Nanobody design against an Actinomycetota GST N-terminal domain-containing protein

The site on this GST N-terminal domain-containing protein from Actinomycetota posed a mixed chemical problem. A binder had to cover leucines and exposed backbone on a helix, aromatic and small polar residues on neighbouring strands, and an acidic loop. The structures described here, and the effect of every mutation, were computed rather than measured.

Target sequence: MLELFQTEWCPGSRRIRQRLTELGLDYLNHQVPVEREQRTLLFGLTGSDTVPTLLLEDGSALVGEEEILAYLERHYDESEQADAHRAKAAKARRRYLEEECGCSPLLTH

Starting nanobody (VHH) sequence: QLQLVESGGGLVQAGGSMRLSCAASRNVDDAYIGWHRQAPGKQRELVAKIRVSKTYIADSVKGRFTISRDNTKNTVYLQMNSLKVEDTAVYYCAAVNLQEDAIYWGQGTQVTVSS

Computed backbone of the complex, before any changes:
């Protein structure tokens, strides 16, 4: 099982989550503290406090979004659902930003 | 609680070999066990890690260091061969249990490689 150490608000983490979905890969999601000095588990596993970090099944770790993306590109083909996932994301974005969906405004300040 | 005790450190000539042991006070089958090292004035770095039978060895020591475990003794070993002066450091054992959300460190053992 692939395991991703990430935070919800990190753009690099978001890119890796989306990429794993496009590849049809399941993964275990680990939320880490926002404060880097509190990421003691991640430091113990990898020697780093960087996110995103992908832990492979062999116990090795890929640290940072660029290393992770390069690995995924070399080792996996896109799933047959990749275009469908991209289309769903585009439709959802248009619906929430451009159409009345009953959602609260995204920004108030 | 989990206690980790390192042993096996000491003085060794360059080119020599040494085996470090990390004895755990309880079963650690569900944990990642790693060896980190810290040279004077340097940051602590991961050199090897094991979970179950899967291992990781850092590039800086690949081909010279290996990691293994004896589950009957709750002990993890770091075999260090072809030692270099730059391998001189305090070596720490760490156990990370992701289900417990916990990390445990040993007190460290000194390894000194003389030329």
């Amino acid at each position: 099982m692939l395991e991703l150490f990430q935070t919800e608000w990190c753009p690099g983490s978001r890119r890796i989550r989306q990429r794993l979905t496009e590849l049809g890969l399941d993964y275990l999601n680990h939320q880490v503290p926002v404060e880097r000095e509190q990421r003691t588990l991640l430091f113990g596993l990898t020697g780093s406090d960087t996110v995103p970090t992908l832990l492979l099944e062999d116990g090795s770790a890929l640290v940072g979004e660029e290393e992770i993306l390069a690995y995924l590109e070399r080792h996996y083909d896109e799933s047959e659902q990749a275009d469908a996932h991209r289309a769903k994301a585009a439709k959802a974005r248009r619906r929430y930003l451009e159409e009345e969906c009953g959602c609260s405004p995204l920004l108030t300040h | 609680q989990l206690q980790l005790v390192e042993s096996g450190g000491g003085l060794v000539q360059a080119g020599g070999s040494m085996r470090l042991s990390c004895a755990a006070s309880r079963n650690v089958d569900d944990a990642y066990i790693g060896w980190h090292r810290q040279a004077p004035g340097k940051q602590r770095e991961l050199v090897a890690k094991i979970r179950v039978s899967k291992t990781y060895i850092a590039d800086s020591v690949k081909g010279r260091f290996t990691i293994s475990r004896d589950n009957t003794k709750n002990t993890v070993y770091l075999q260090m061969n072809s030692l270099k002066v730059e391998d001189t450091a305090v070596y720490y054992c760490a156990a990370v249990n992701l289900q417990e959300d916990a990390i445990y460190w040993g007190q460290g053992t000194q390894v000194t490689v003389s030329s």

Numbering is sequential along each chain and follows no antibody scheme. At the start, the binder's CDR3 placed Val96 and Ile103 on the target helix, while Leu98 spanned target Phe5 and Leu45. Tyr32 in CDR1 lay against target Leu45 and Leu55. In CDR2, Lys49 hydrogen-bonded to the backbone of target Leu45, and Lys54 met target Asp58. Framework His36 touched target Gly44, and framework Leu46 touched target Thr46 and Gly47. Each step mutated the binder and was judged against the parent sequence, meaning the best design up to that point.

1. The variant carrying Lys54→Asn and Asp101→Leu behaved as an improved binder in the prediction. In CDR2, Asn54 kept the contact with target Asp58 and added a hydrogen bond to its backbone. In CDR3, Asp101 had only grazed target Leu41, whereas leucine packed against it, plausibly a better match for a nonpolar side chain. Either mutation could have supplied the gain, and both were carried forward.

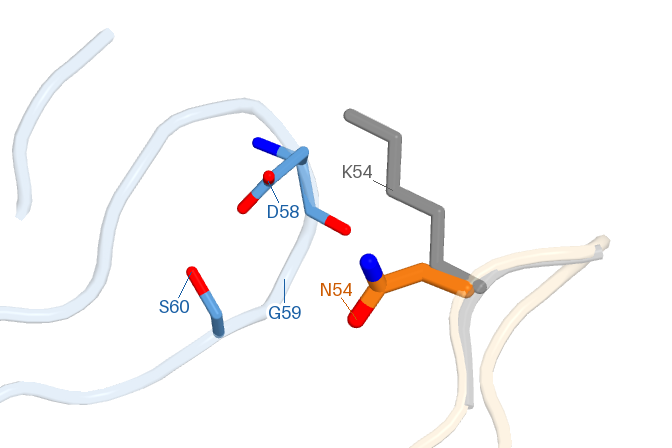
Lys54→Asn near target Asp58, Gly59 and Ser60, with the old binder laid onto the new pose, the old side chain gray, the new one orange and target residues blue. These views use one predicted model apiece and draw its polar contacts as dashes; the discussion ignores those that don't recur across predictions.

2. The Asn54→Tyr and Leu98→Val variant looked like a worse binder than the parent sequence when modelled. Tyr54 spread across target Asp58, Gly59 and Ser60 but gave up the backbone hydrogen bond. Val98 kept target Phe5 and exchanged Leu45 for His30, while binder Val96 picked up target Leu41. The new packing apparently did not repay the losses, and the parent stood.

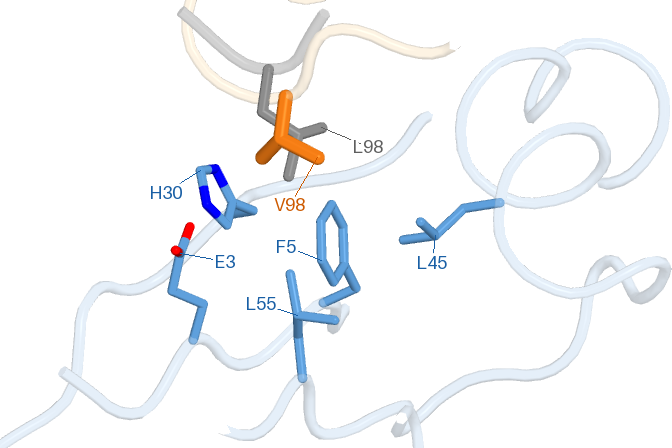
Leu98→Val with target Glu3, Phe5, His30, Leu45 and Leu55.

3. Within the binder, Val96→Phe and Leu98→Trp greatly decreased predicted affinity. In the parent, Val96 had rested on target Gly44 and Leu45, and Leu98 on target Phe5 and Leu45. The variant could not be placed reliably and was dropped. Two large aromatics may have been too bulky where CDR3 approached the target so closely.

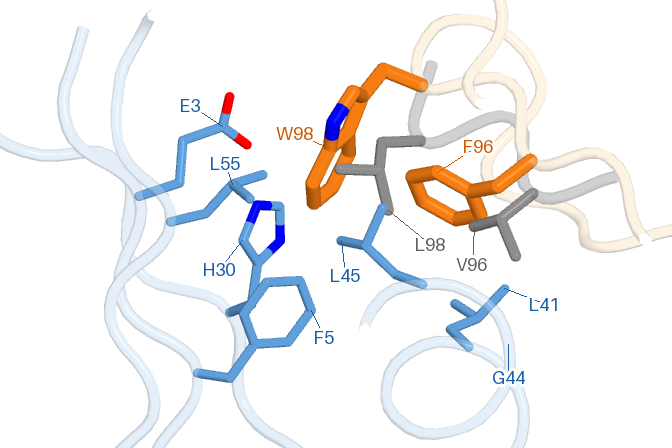
Val96→Phe and Leu98→Trp with target Phe5, His30, Leu41, Gly44 and Leu45.

4. Ile57→Tyr and Ala102→Glu rendered the binder less potent in predicted binding. Position 57 in CDR2 made no steady contact with either side chain, and position 102 in CDR3 only brushed target Leu41 before and after. The contacts did not explain the loss, and the parent was retained.

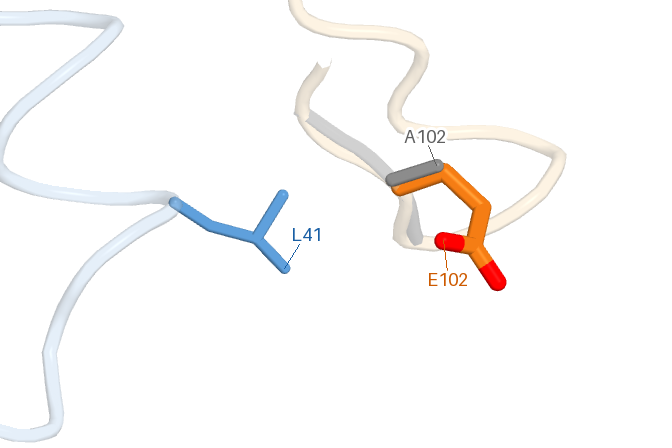
Ala102→Glu beside target Leu41.

5. For Lys49→Trp with Leu101→Phe, the predicted outcome was a large loss of affinity. Lys49 had donated a hydrogen bond to the backbone of target Leu45, and Leu101 had covered target Leu41. No dependable binding geometry emerged, and the pair was discarded. Replacing a flexible amine with a rigid indole may have broken that bond, although the phenylalanine could also have crowded the helix.

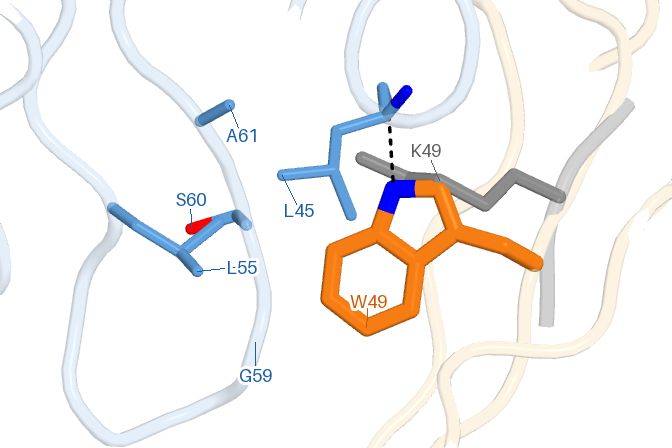
Lys49→Trp with target Leu45, Leu55, Gly59, Ser60 and Ala61.

6. The takeaway for Tyr56→Asn with Ala102→Glu was that predicted binding improved. Tyr56 in CDR2 had made no lasting contact, but the smaller asparagine settled against target Gly59 and Ser60, a strand segment whose accessible backbone could suit an amide. Glu102 still only skimmed target Leu41, so Asn56 seemed the likelier contributor, though it was not tested alone. Both were kept, even though binder Tyr32, His36 and Val96 lost contact with target Gly59, Phe43 and Leu45, respectively.

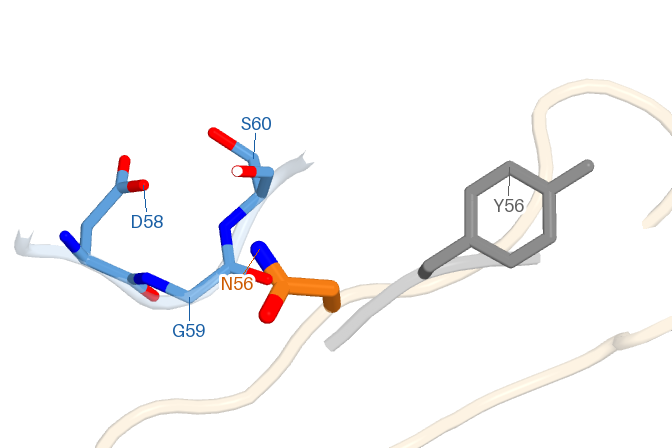
Tyr56→Asn with target Asp58, Gly59 and Ser60.

7. The Asn54→Asp and Leu101→Val variant behaved in the prediction as roughly equivalent to the parent sequence. Asn54 by now touched target Asp58 without the hydrogen bond, and aspartate did the same despite the like charge. Val101 stayed on target Leu41. Binder Ile103 lost that leucine while Val96 gained it, and Leu98 gained target Leu45, suggesting that packing had merely been redistributed. Neither mutation was adopted.

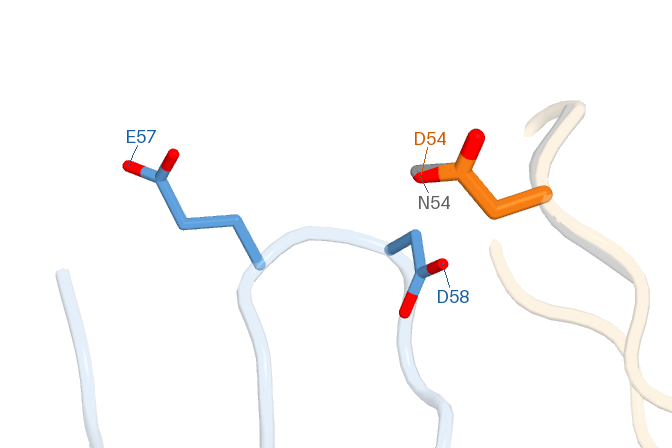
Asn54→Asp beside target Glu57 and Asp58.

8. The Val96→Ile and Leu98→Gln variant looked like a far worse binder than the parent sequence when modelled. Val96 had sat on target Gly44 and Leu98 on target Phe5, but the variant found no trustworthy pose and was set aside. An extra carbon may have crowded the helix, or a polar amide may have made a poor partner for the phenyl ring.

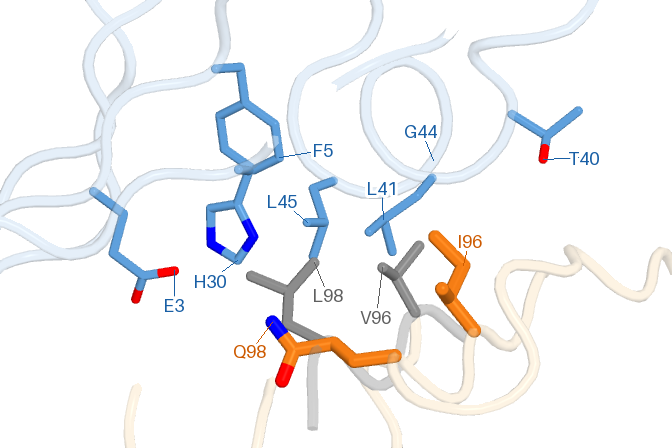
Val96→Ile and Leu98→Gln with target Phe5, His30, Leu41, Gly44 and Leu45.

9. Within the binder, Tyr32→Met and Asn56→Gln sharply decreased computed affinity. Tyr32 had lain across target Leu45 and Leu55, and Asn56 against target Gly59 and Ser60. The new complex was too uncertain to assign contacts. Losing the flat ring in CDR1 or lengthening the amide in CDR2 could each have spoiled the fit, and the parent stayed.

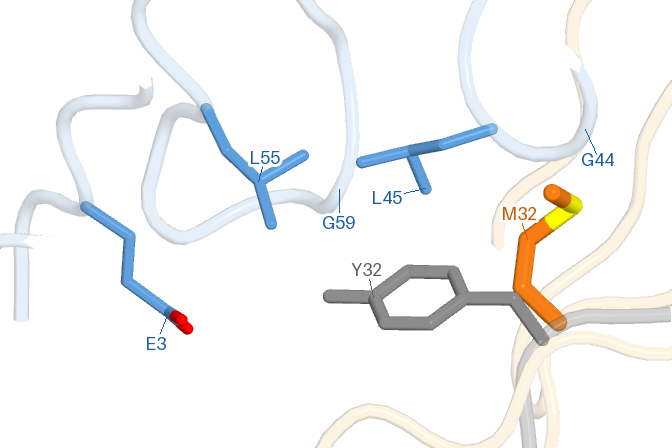
Tyr32→Met with target Glu3, Gly44, Leu45, Leu55 and Gly59.

10. Val96→Leu and Leu98→Thr rendered the binder much less potent in modelled binding. The parent's contacts with target Gly44 and Phe5 gave way to an unresolved pose, and the variant was rejected. Leucine may have been too long for the space over the glycine, or threonine too short and polar to cover the aromatic ring.

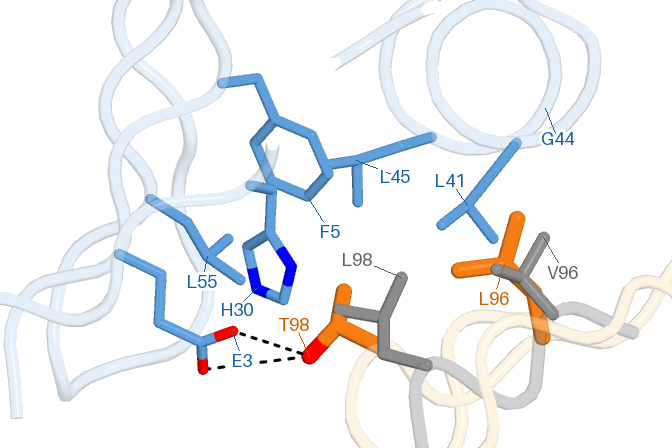
Val96→Leu and Leu98→Thr with target Phe5, His30, Leu41, Gly44 and Leu45.

11. For Val52→Gly with Ile103→Val, the predicted outcome was a gain of affinity. Position 52 in CDR2 had no steady target contact in either form, and Val103 in CDR3 preserved the packing on target Thr40 and Leu41. Binder Val96 regained target Leu45, and framework Trp105 reached target Gly44. A smaller residue at 103 may have let the helix sit closer, or glycine may have relaxed CDR2. Both entered the parent sequence.

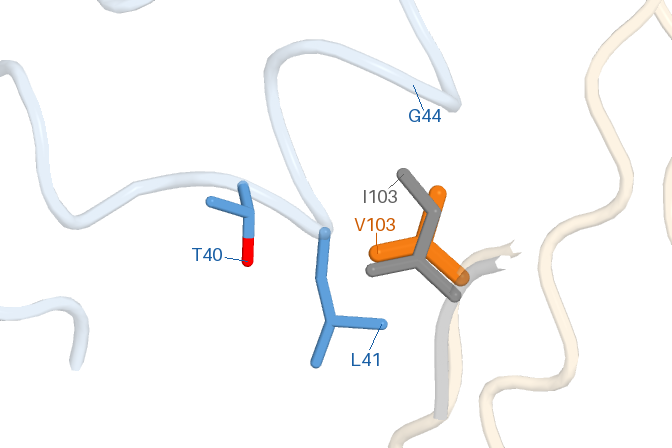
Ile103→Val with target Thr40, Leu41 and Gly44.

12. With Ala31→Tyr, Arg51→His and Glu100→Leu, the upshot was that computed binding improved. These positions, in CDR1, CDR2 and CDR3 respectively, held no persistent target contact before or after, and binder Val96 lost target Leu45. The contacts therefore offered no explanation, although an indirect effect on loop shape was possible. All three were carried forward.

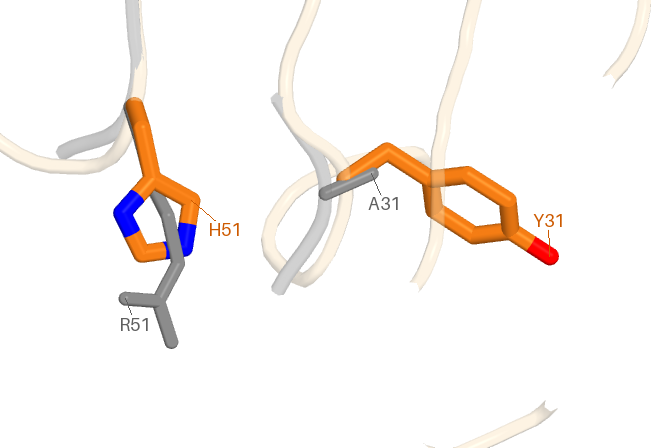
Ala31→Tyr and Arg51→His, with no target residue near enough to draw.

13. The Tyr32→Ala and Glu102→Tyr variant behaved as a severely compromised binder in the prediction. Alanine scarcely reached target Leu45, where the ring had packed, and position 102 remained marginal to target Leu41. Binder Leu98 also lost target Phe5, although Val96 gained target Leu41 and Leu45. Removal of the Tyr32 ring seemed the more probable cause, and neither mutation was kept.

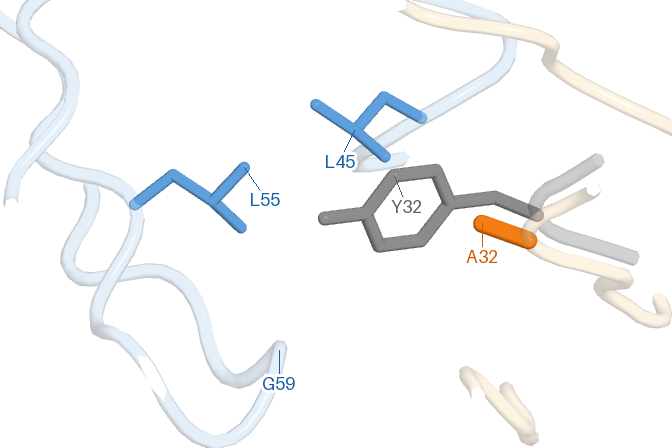
Tyr32→Ala with target Leu45, Leu55 and Gly59.

14. The modelled Leu98→Trp and Val103→Thr variant looked like a much worse binder than the parent sequence. Trp98 retained target Phe5 and His30 and reached Val32, Leu41 and Leu42, but let go of Leu45. Thr103, similar to valine in shape but polar, only grazed target Thr40 and Leu41, while binder Val96 gained target Leu41. Either indole bulk or weaker nonpolar packing at 103 may have unseated CDR3, and the parent was retained.

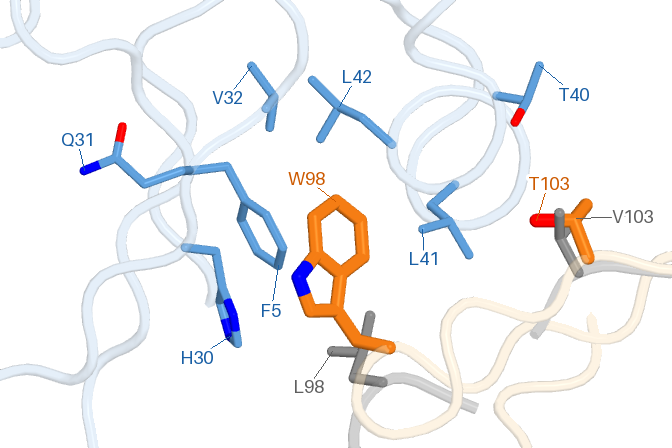
Leu98→Trp and Val103→Thr with target Phe5, His30, Val32, Thr40, Leu41 and Leu42.

15. Within the binder, Tyr32→Lys and Leu101→Ile greatly decreased expected affinity. Lys32 still touched target Leu45 and Ile101 still touched target Leu41, but binder Leu98 lost target Leu45. So modest a shift only partly explained the drop. A charged, flexible chain was probably a poor substitute for a ring beside leucine, although isoleucine could have contributed. Both were discarded.

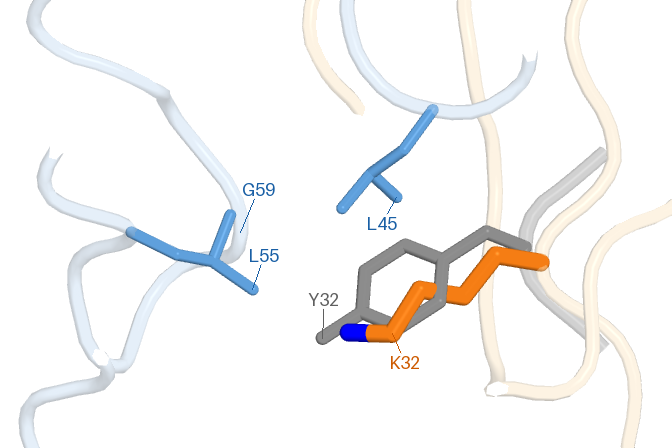
Tyr32→Lys with target Leu45, Leu55 and Gly59.

16. Val28→Thr and Asn54→Asp left the binder neither clearly more nor less potent in predicted binding. Position 28 in CDR1 had no stable contact either way, and Asp54 stayed against target Asp58. As in step 7, the acidic loop appeared to tolerate a short acidic neighbour, perhaps because the charges remained solvated. The parent was unchanged.

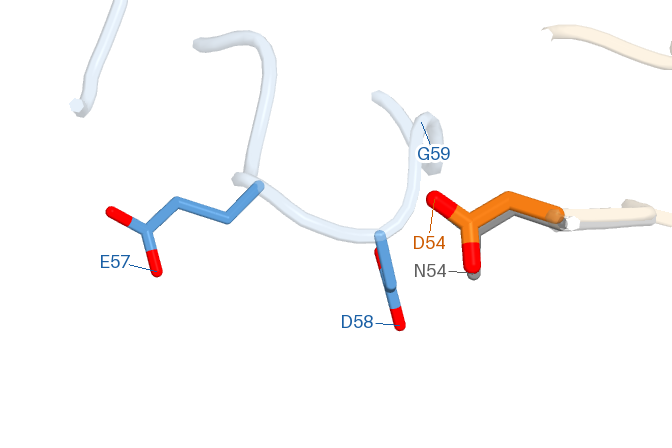
Asn54→Asp with target Glu57, Asp58 and Gly59.

17. For Ile33→Val with Gln99→Arg, the predicted outcome was essentially no change in affinity. Although adjacent to binder Tyr32 and Leu98, neither position engaged the target steadily before or after. The added positive charge apparently found no partner, and the mutations were not retained.

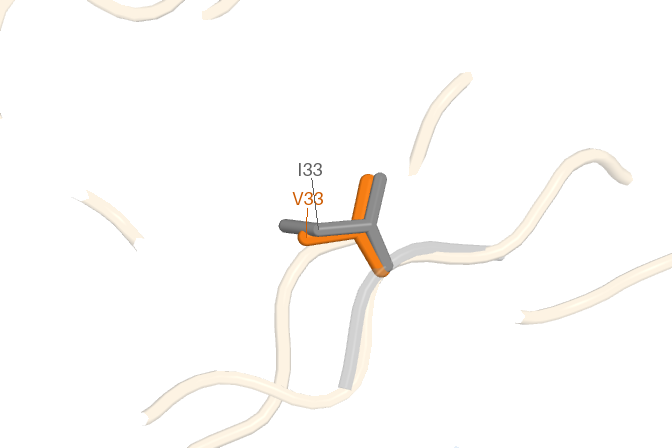
Ile33→Val, with no target residue close enough to show.

18. The takeaway for Val28→Thr with Ser53→Thr was that modelled binding held about steady. These conservative changes in CDR1 and CDR2 neither made nor removed a lasting target contact, which was consistent with the neutral result. The parent sequence stood.

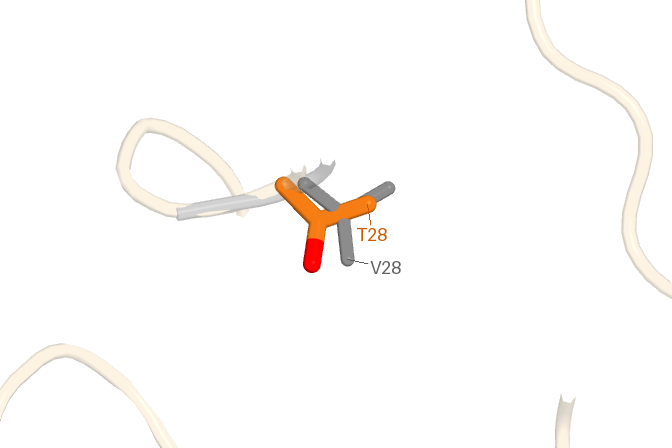
Val28→Thr, with no target residue within drawing range.

The best design came from step 12. It carried Ala31→Tyr, Arg51→His, Val52→Gly, Lys54→Asn, Tyr56→Asn, Glu100→Leu, Asp101→Leu, Ala102→Glu and Ile103→Val, and was predicted to bind far better than the starting nanobody, through a confidently modelled interface.

Final sequence: QLQLVESGGGLVQAGGSMRLSCAASRNVDDYYIGWHRQAPGKQRELVAKIHGSNTNIADSVKGRFTISRDNTKNTVYLQMNSLKVEDTAVYYCAAVNLQLLEVYWGQGTQVTVSS

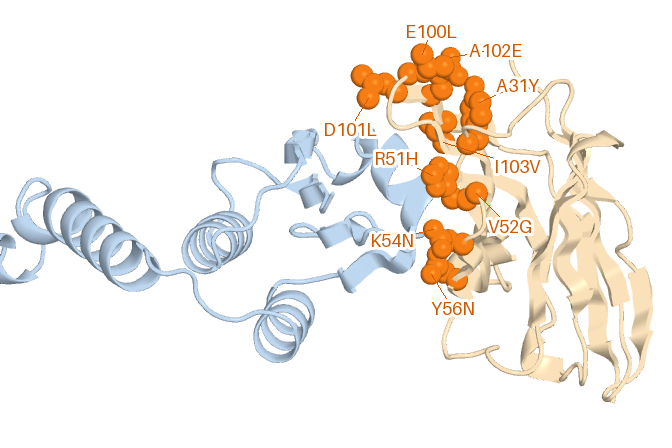
The whole final complex, with the target pale blue, the binder pale orange and side chains that differ from the start as orange spheres.

The predictions favored compact aliphatic side chains where CDR3 met the target: Val96 over Gly44, Leu98 across Phe5, His30 and Leu45, Leu101 on Leu41, and Val103 on Thr40 and Leu41. Valine also appeared acceptable at 101. In CDR1 they favored the Tyr32 ring against target Leu45. The framework completed the cover of the helix, with His36 hydrogen-bonded to the backbone of target Gly44, Arg44 on target Phe43, Leu46 on target Thr46, and Trp105 on target Phe43 and Gly44.

Along the acidic loop and adjoining strand, the predictions favored polar CDR2 side chains able to approach backbone. Asn56 hydrogen-bonded to the backbone of target Ser60, and Lys49 ended up bonded to that of target Gly59 while lying against Leu45. Either asparagine or aspartate served at binder position 54, beside target Asp58.

The predictions disfavored every variant that replaced Tyr32, Lys49 or Leu98, enlarged Val96, lengthened Asn56 or made position 103 polar. Because mutations always came in combination, and Val96 never changed without Leu98, those cautions remained inferences about the individual positions. Overall, the computed binding favored close-fitting nonpolar residues on the helix and short polar ones by the loop, while large aromatics added at contact positions appeared only in variants that fared worse.